The target is type III pantothenate kinase (coaX) from Pseudoalteromonas translucida.

Target sequence: MKLLIDVGNTSLKAKLWQNEQVQACDLNNLPWHAITHVIYACVGRSELLNAILAQAAFNSISCFEAKVTKTLGGLTCAYEHFNNLGIDRWLALIASFTLYPNKACIVVDAGTATTIDVLNCDGQHLGGWILPGLDLMTRSLTQNTQRVFDDENTPFTNQLGINTPNGLKNGALVATIGAINQAKPYLNDKNTQIIFAGGYGSLLQQQFKESIFDPMLVIKGLNYWYELDENSNKL

Starting antibody Fv, numbered sequentially along each chain: VH: EVQLVQSGAEVKKPGSSVKVSCKASGGTFRTYIISWVRQAPGQGLEWMGIIIPFFGEANYAQKFQGRVTITADESTSTAYMELSSLRSEDTAVYYCARGYFSRSGDYFDYWGQGTLVTVSS VL: NFMLTQPHSVSESPGKTVTISCTRSSGSIASNYVQWYQQRPGSAPTTVIYEDNQRPSGVPDRFSGSIDSSSNSASLTISGLKTEDEADYYCQSYDSSNRYVVFGGGTKLTVL

The two are predicted to dock like this:
Amino acid sequence: MKLLIDVGNTSLKAKLWQNEQVQACDLNNLPWHAITHVIYACVGRSELLNAILAQAAFNSISCFEAKVTKTLGGLTCAYEHFNNLGIDRWLALIASFTLYPNKACIVVDAGTATTIDVLNCDGQHLGGWILPGLDLMTRSLTQNTQRVFDDENTPFTNQLGINTPNGLKNGALVATIGAINQAKPYLNDKNTQIIFAGGYGSLLQQQFKESIFDPMLVIKGLNYWYELDENSNKL
Amino acid sequence: EVQLVQSGAEVKKPGSSVKVSCKASGGTFRTYIISWVRQAPGQGLEWMGIIIPFFGEANYAQKFQGRVTITADESTSTAYMELSSLRSEDTAVYYCARGYFSRSGDYFDYWGQGTLVTVSS
Amino acid sequence: NFMLTQPHSVSESPGKTVTISCTRSSGSIASNYVQWYQQRPGSAPTTVIYEDNQRPSGVPDRFSGSIDSSSNSASLTISGLKTEDEADYYCQSYDSSNRYVVFGGGTKLTVL
């Protein structure tokens, strides 16, 4: 089985991969004797990741760090300077490409930032956008203006706001929906799949009929990255 | 400030066992490497083994395999080294050290004060 | 496992420069980082160089580390020698294939 680790800016997510499925794991009780590979992506420093990699080395387990490349299998990165693309965006594209073969995809990761990436049916990443995430949109106004305030009990909806908290939260959601809709013209394909991940991915998914929410998209991307990288390079 | 405070000196007879403690304070314990290194009188440093307290699995130098047991207790931030079947050549100063591990190697950033173990008949 | 070989002793006058070598017996010296520790008599070791050539905070810049792939060795260089530099010096590396920490035999530096 494989240990899949995604280290973001604020947290570490770890899962096991066995029988083509993501499985939960307890970092305090990892089955080291059954783990054959550690596959990870890291955007910062993590003492816990360093400890995991050290323990893997002590158990003679190979560790592989996912990196962005211009191409991988049939997938091509739009960025001329491909190393500037965030690894989480690349992993989400890899997972989308693998899970929805021959489909055009709009890949939305709704976390601290909202990222929108456009993938055509031929495996070409066409580019994308980076927006403030829903919470960051609201905080930017409450922290930088005197009359805009927030109410934690006010939900995000797509309705016109008739008070300040509704205007703030609903405006953030509507702006995000608008950006996603603006990605559709780059794909001339009736079978476009919209795929949502991240903490607000479920909320955004509810706004788009026939869209998919996959909270494990980046984790699955780690496994598929390893499989595709191993086949390409046998290095 | 990180400190590693070891238990006091011990005098032991051949064939007995010794257990040395190493209490960490002022920093992270559970995710760092804790290593045990000994130094016989007039000799160099000799690595005995390591543990990452979070995982609790120790690794030992082949020379000591079967005689050394390294453990850690996260609740007290204390690591332990027990050496059994003591011989006169086990007379040494025993150090614990906290370390950092990377894929290209590890180094120790803090050392305990050392614990003298004397084995005499 | 590989060994790290150091000279048993070196000596030099205050203000001069000394270099202490650390030669790896098998495999490449560049495969893993090399550390250097200073140990004064009666004291625990302290780190003076880590990751081949990095100095911890508080270590003077007259201490430097280097790697020479052609001789398969690492070196600790101490310039502007002071009497307080008199100590034992140990190199250390890690054998990732066998999961061992390897120390050199140590070098006694005498400042005369």
């Amino acid at each position: 089985m494989k240990l899949l680790i995604d280290v973001g800016n604020t947290s570490l997510k770890a899962k096991l991969w066995q029988n083509e499925q993501v499985q939960a794991c307890d970092l305090n009780n990892l089955p080291w004797h059954a783990i054959t590979h550690v596959i990870y992506a890291c955007v910062g420093r993590s003492e816990l990741l360093n400890a995991i990699l050290a323990q893997a080395a002590f158990n003679s387990i190979s560790c592989f760090e996912a990196k962005v490349t211009k191409t991988l299998g049939g997938l091509t990165c739009a960025y001329e300077h491909f190393n500037n693309l965030g690894i989480d965006r690349w992993l989400a594209l890899i997972a989308s490409f693998t899970l929805y073969p021959n489909k055009a995809c709009i890949v939305v990761d709704a976390g601290t930032a909202t990222t929108i990436d456009v993938l055509n049916c031929d495996g070409q990443h066409l580019g994308g956008w980076i927006l403030p995430g829903l919470d960051l949109m609201t905080r930017s106004l409450t922290q930088n203006t005197q009359r805009v305030f927030d109410d934690e009990n006010t939900p995000f909806t797509n309705q016109l706001g008739i008070n300040t908290p509704n205007g703030l939260k609903n405006g953030a959601l509507v702006a995000t929906i608008g950006a996603i809709n603006q990605a559709k013209p780059y794909l001339n394909d009736k079978n476009t799949q919209i795929i949502f991940a991240g903490g607000y991915g479920s909320l955004l998914q509810q706004q788009f009929k026939e869209s998919i929410f996959d909270p494990m998209l980046v984790i699955k991307g780690l496994n598929y990255w390893y499989e595709l990288d191993e086949n390409s390079n046998k290095l | 400030e990180v400190q590693l405070v070891q238990s006091g000196a011990e005098v032991k007879k051949p064939g007995s066992s010794v257990k040395v403690s190493c209490k960490a304070s002022g920093g992270t314990f559970r995710t760092y490497i804790i290593s045990w290194v000994r130094q016989a009188p007039g000799q160099g440093l000799e690595w005995m083994g390591i543990i990452i307290p979070f995982f609790g699995e120790a690794n030992y130098a082949q020379k000591f395999q079967g005689r050394v047991t390294i453990t850690a207790d996260e609740s007290t931030s204390t690591a332990y080294m027990e050496l059994s079947s003591l011989r006169s050549e086990d007379t040494a100063v025993y150090y614990c050290a906290r370390g950092y591990f990377s894929r290209s190697g590890d180094y120790f950033d803090y050392w305990g004060q050392g614990t003298l173990v004397t084995v005499s008949s | 496992n590989f060994m790290l070989t150091q000279p048993h002793s070196v000596s030099e006058s205050p203000g001069k420069t000394v270099t202490i070598s650390c030669t790896r017996s098998s495999g490449s010296i560049a495969s893993n980082y090399v550390q250097w520790y200073q140990q004064r008599p009666g004291s625990a070791p302290t780190t003076v160089i880590y990751e081949d050539n990095q100095r911890p905070s508080g270590v003077p810049d007259r201490f430097s580390g280097s790697i020479d792939s052609s001789s398969n060795s690492a070196s600790l260089t101490i310039s502007g020698l002071k009497t307080e530099d008199e100590a034992d010096y140990y190199c250390q590396s890690y054998d990732s294939s066998n999961r061992y920490v390897v120390f050199g035999g140590g070098t006694k530096l005498t400042v005369l």

All structures and binding outcomes described here are computed predictions, not measurements.

If we swap in heavy-chain I50K+Y100L+R103K, does the binder hold the target any differently? Not really: predicted binding is about the same, so the starting design stays. Heavy-chain Lys50 rests against target Phe58 as isoleucine did, perhaps through its hydrocarbon stem, while the other edits replace residues that only graze the target. Heavy-chain Thr31 takes over from Tyr32 in hydrogen bonding to target Glu47, and light-chain Tyr94 leaves target Phe58.

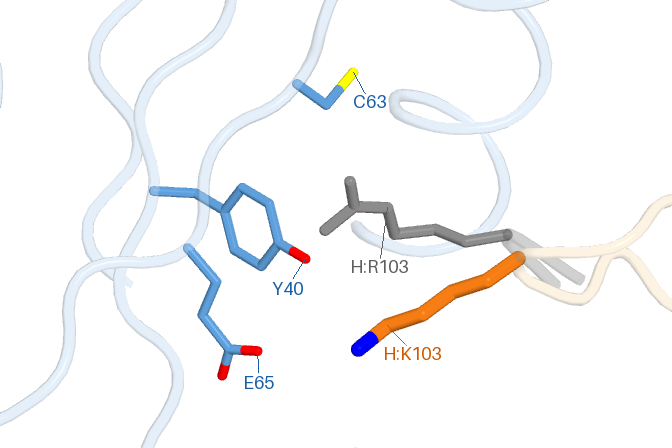
Heavy-chain R103K, with the old side chain gray, the new one orange, and target Tyr40, Cys63 and Glu65 blue. Throughout, dashed lines are the polar contacts of just the one model drawn; some don't hold up in repeat predictions, and the text doesn't count them.

Is heavy-chain T28H+I52L a help, a hindrance or neither? It is a predicted hindrance and is dropped. Heavy-chain Thr28 only brushes target Glu47, whereas heavy-chain Ile52 fits against target Ala54, Gln55 and Phe58. Reshaping that closely fitted side chain is the likelier cause, but the edits come together, and the candidate cannot be placed reliably enough to read its contacts.

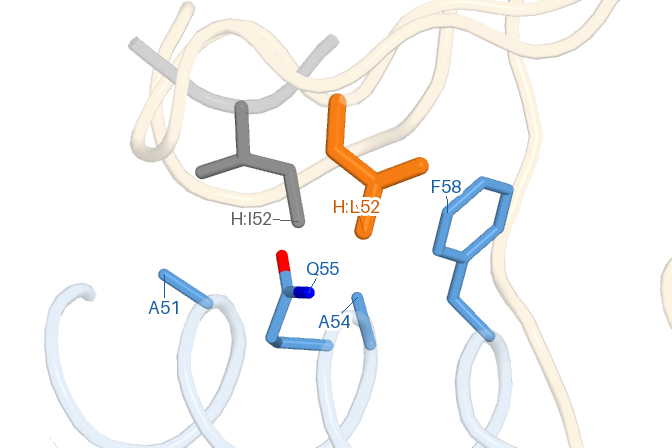
Heavy-chain I52L beside target Ala51, Ala54, Gln55 and Phe58.

What does heavy-chain I50A + light-chain R99I do to binding? Predicted binding becomes far stronger, and both edits are carried forward. Heavy-chain Ala50 only skims target Phe58, where isoleucine pressed against it. Light-chain Ile99 keeps arginine's contact with that residue but gives up the hydrogen bond to its backbone. Heavy-chain Tyr32 also lets go of target Glu47, and light-chain Tyr94 of target Phe58. These losses do not explain the gain. Smaller nonpolar neighbours may let the target's ring settle more comfortably, though neither edit can be credited alone.

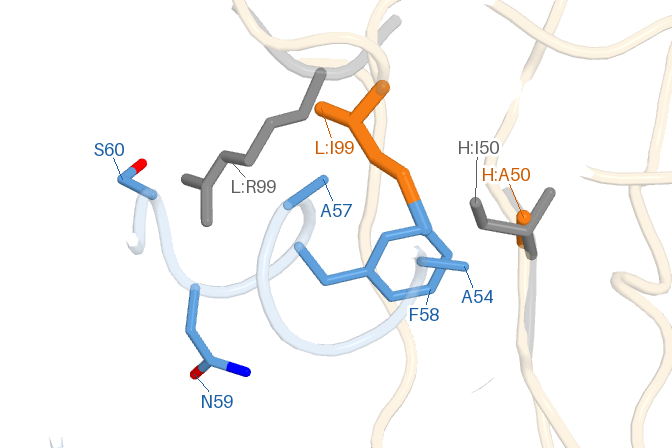
Light-chain R99I and heavy-chain I50A with target Ala54, Ala57, Phe58, Asn59 and Ser60.

Can heavy-chain N59Y be regarded as beneficial? No, it is predicted to be detrimental, and asparagine stays. Heavy-chain Asn59 simply leans on target Phe58, while tyrosine adds hydrogen bonds to target Gln55 and Asn59. Heavy-chain Thr28 and Tyr32 gain bonds to target Glu47 as well, but light-chain Ile99 loses target Phe58. The rigid ring may disturb the fit around that residue by more than the new bonds repay.

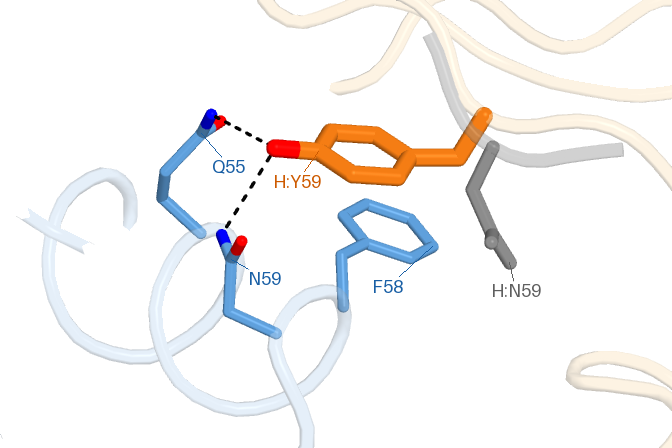
Heavy-chain N59Y with target Gln55, Phe58 and Asn59.

Where does heavy-chain F55Y+R103Y land relative to the best design so far? Far below it in predicted binding, so neither edit is kept. Heavy-chain Phe55 sits in a largely nonpolar patch of target Trp32, Ala51, Ile52 and Gln55, where an added hydroxyl could be costly to bury. Heavy-chain Arg103, although near the like charge of target Lys67, forms a salt bridge with target Glu65 that tyrosine cannot make. Either edit could be responsible, and the modelled complex is too uncertain to show new contacts.

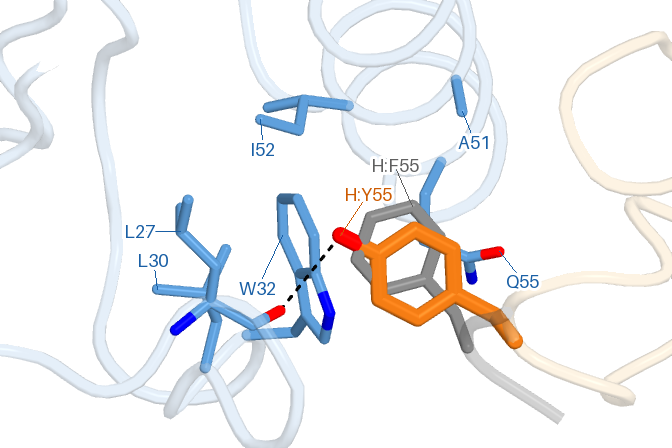
Heavy-chain F55Y among target Leu27, Leu30, Trp32, Ala51, Ile52 and Gln55.

Is heavy-chain F55M + light-chain I99Y worth pursuing? No, this candidate is expected to bind worse and is set aside. Heavy-chain Met55 keeps target Ile52 and Gln55 but loses Trp32 and Ala51, and neighbouring heavy-chain Phe54 slips off target Leu27. Light-chain Tyr99 stays on target Phe58 and also reaches Ala57. The lost contacts point toward the methionine, though this pair cannot establish that.

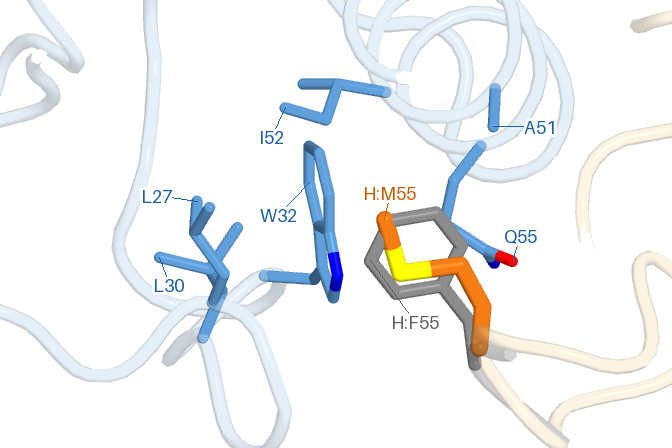
Heavy-chain F55M among target Leu27, Leu30, Trp32, Ala51, Ile52 and Gln55.

With heavy-chain D106F + light-chain I99H, does the binder hold on any differently? Yes, it is predicted to hold slightly better, and both edits are carried forward. Light-chain His99 trades isoleucine's contact with target Phe58 for contacts with Ala57 and Ser60, hydrogen bonding to Ser60 and to the backbone of Ala57. A polar ring plausibly suits this spot, where the target's helix gives way to a loop. Heavy-chain Ile52 also gains target Ala51. Neither residue at heavy-chain position 106 touches the target consistently here, but an indirect contribution remains possible.

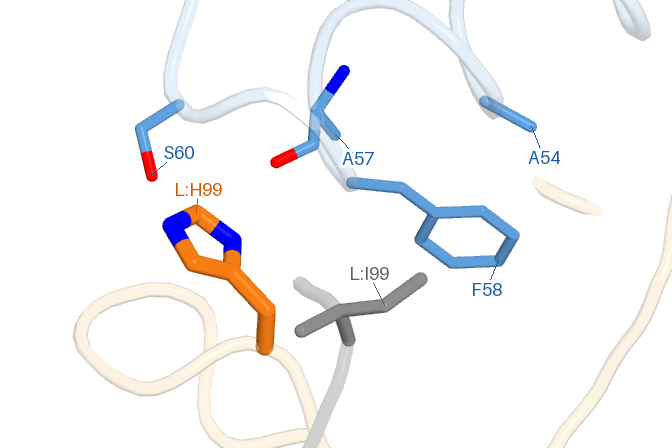
Light-chain I99H with target Ala54, Ala57, Phe58 and Ser60.

What is the verdict on heavy-chain F101W + light-chain H99L: help, hindrance or neither? Neither, according to the prediction, so the best design so far stands. Heavy-chain Trp101 covers target Leu53, Ala54 and Ala57 just as phenylalanine does. Its backbone hydrogen bond to target Asn50 disappears, while heavy-chain Tyr100 gains a bond to that residue. Light-chain Leu99 touches only target Ser60 and lacks histidine's hydrogen bonds, suggesting that they are either modest in value or compensated here.

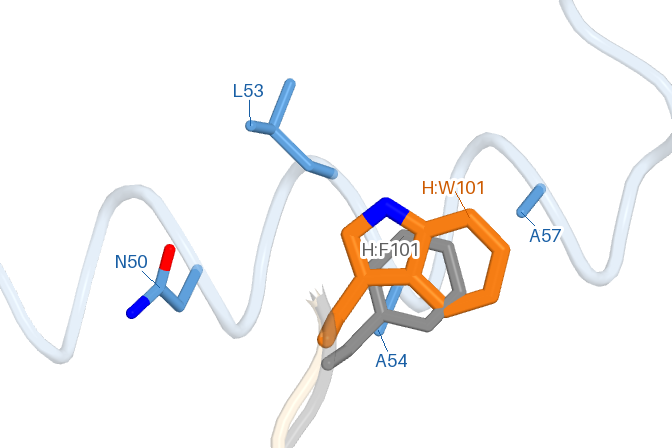
Heavy-chain F101W with target Asn50, Leu53, Ala54 and Ala57.

What consequence does heavy-chain T31N have? Essentially none for computed binding, and threonine stays. Asparagine keeps the contacts with target Glu47 and Leu48 but loses Ala51. Meanwhile, heavy-chain Phe55 reaches target Leu30, and heavy-chain Arg98 forms a salt bridge with target Glu47. Either small polar side chain seems acceptable here.

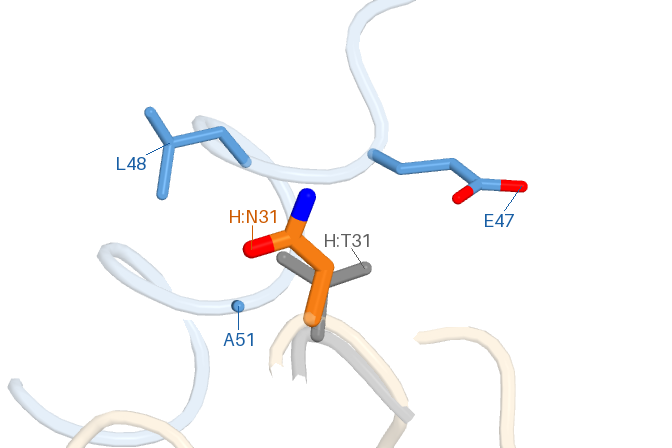
Heavy-chain T31N beside target Glu47, Leu48 and Ala51.

Is heavy-chain F55M beneficial on its own? No, it weakens predicted binding and is not kept. Methionine still meets target Trp32, Ile52 and Gln55, but again misses Ala51. Nearby, heavy-chain Ile52 loses target Phe58, and heavy-chain Phe54 loses target Asn28. With the edit isolated, nonpolar character alone looks insufficient: a flat phenyl ring probably fills this patch and braces its neighbours better than a flexible chain.

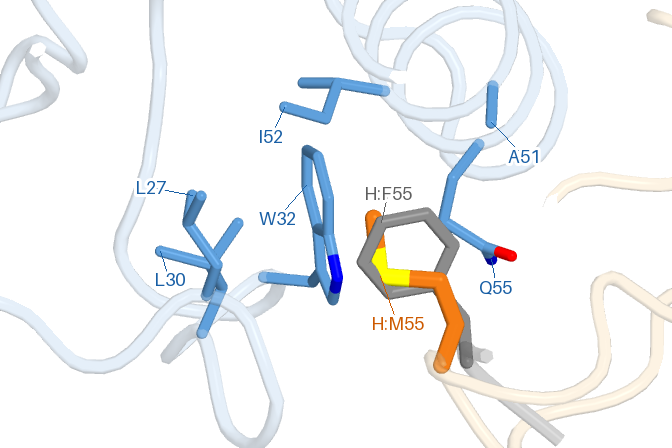
Heavy-chain F55M with target Trp32, Ala51, Ile52 and Gln55, alongside Leu27 and Leu30.

Where does heavy-chain F54I+F101Y stand against the best design so far? Above it in predicted binding, and both edits are carried forward. Heavy-chain Ile54 only grazes target Leu27, Asn28 and Leu48, which phenylalanine lay against. Heavy-chain Tyr101 keeps the ring's coverage of target Leu53, Ala54 and Ala57, without the backbone hydrogen bond to target Asn50. These contacts do not account for the improvement, and it cannot be assigned to either edit.

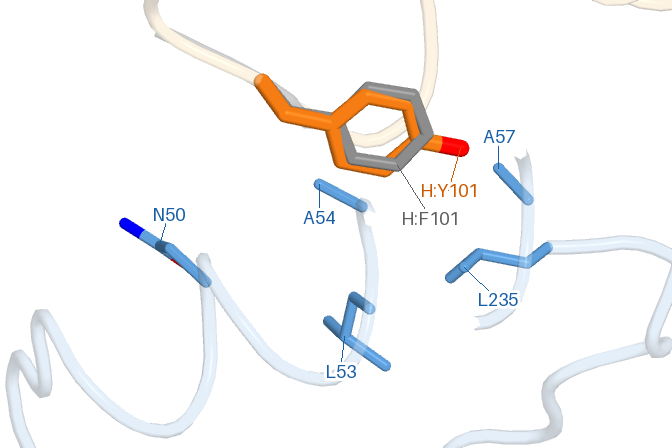
Heavy-chain F101Y with target Asn50, Leu53, Ala54, Ala57 and Leu235.

Is the candidate with heavy-chain F106V + light-chain H99M worth taking further? Not for binding, which is predicted to stay about the same, so both edits are left behind. Heavy-chain Phe106 now touches target Phe58 in the best design so far, and the shorter valine loses that contact. Light-chain Met99 retains only a contact with target Ser60, without histidine's hydrogen bonds. Light-chain Tyr94 bonds to the backbone of target Ala57 instead, which may offset some of the loss.

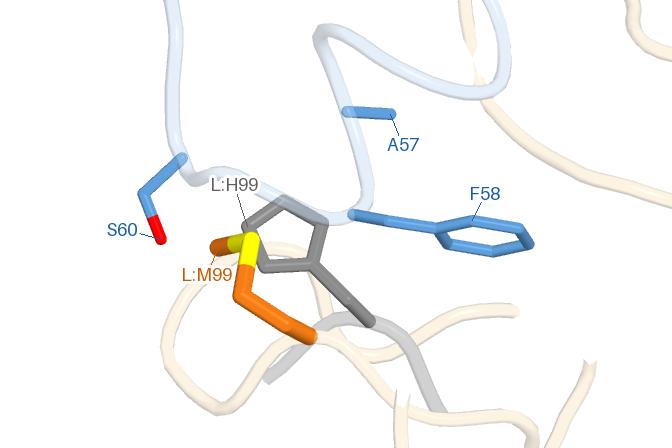
Light-chain H99M beside target Ala57, Phe58 and Ser60.

Does swapping in heavy-chain Y101V change the binder's hold? Yes, the modelled hold loosens slightly, and tyrosine stays. Its ring spans target Leu53, Ala54 and Ala57, whereas valine reaches only Ala54. Other contacts shift both ways: heavy-chain Glu57 loses its hydrogen bond to target His33, for example, while heavy-chain Tyr100 gains target Arg45. A broad aromatic side chain appears to cover this nonpolar helix face better than a short branched one.

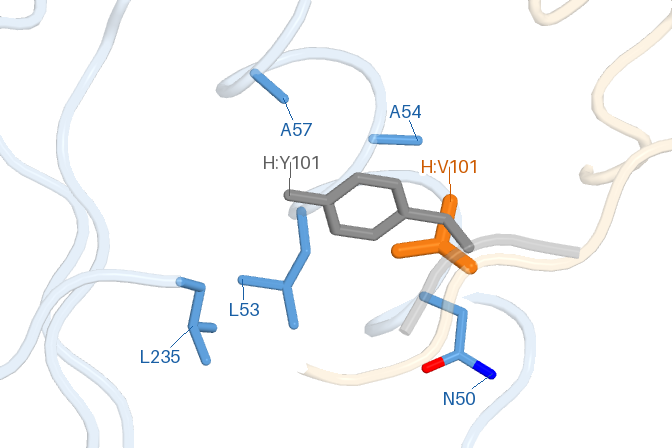
Heavy-chain Y101V with target Asn50, Leu53, Ala54, Ala57 and Leu235.

Does heavy-chain N59M help, hinder or do neither? Neither, really: predicted binding is on par, and asparagine is retained. Both side chains lie against target Phe58, and elsewhere heavy-chain Arg103 gains a hydrogen bond to target Tyr40 and closer contact with Glu65. Taken with the earlier tyrosine, this suggests that the position accepts a small or flexible side chain more readily than a bulky ring.

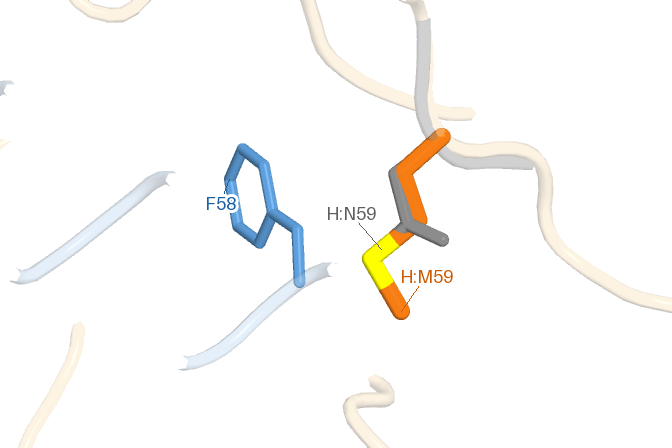
Heavy-chain N59M beside target Phe58.

The best design overall carries heavy-chain I50A+F54I+F101Y+D106F and light-chain R99H. It is predicted to bind far better than the start, with a confidently modelled interface.

Final sequence: VH: EVQLVQSGAEVKKPGSSVKVSCKASGGTFRTYIISWVRQAPGQGLEWMGAIIPIFGEANYAQKFQGRVTITADESTSTAYMELSSLRSEDTAVYYCARGYYSRSGFYFDYWGQGTLVTVSS VL: NFMLTQPHSVSESPGKTVTISCTRSSGSIASNYVQWYQQRPGSAPTTVIYEDNQRPSGVPDRFSGSIDSSSNSASLTISGLKTEDEADYYCQSYDSSNHYVVFGGGTKLTVL

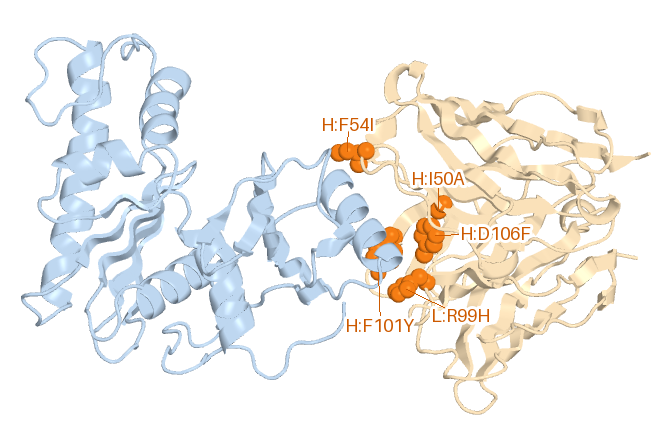
The whole final complex, with the target pale blue, the binder pale orange, and side chains that differ from the start as orange spheres.

The predictions favor a binder that covers the target helix from Ala51 to Phe58 with well-fitted, mostly nonpolar side chains. They prefer phenylalanine at heavy-chain position 55, against target Trp32, Ala51 and Ile52, and an aromatic ring at heavy-chain position 101, across target Leu53, Ala54 and Ala57. Around target Phe58, the favored design places heavy-chain Ile33, Ala50, Ile52, Asn59 and Phe106. The largest predicted gain comes here, from shrinking heavy-chain position 50 and replacing light-chain Arg99 together.

Polar contacts line the edges: light-chain His99 with target Ala57 and Ser60, and heavy-chain Arg30, Glu57 and Arg103 with target Asn28, His33 and Glu65, respectively. Light-chain position 99 seems tolerant, since candidates with leucine or methionine there hold level alongside another edit.

The predictions argue against methionine at heavy-chain position 55, tyrosine at 59 and, more mildly, valine at 101. Heavy-chain Leu52 and Tyr55 are also suspect, though each appears only in a pair. Overall, they favor preserving the fit along the helix over adding hydrogen bonds at its expense.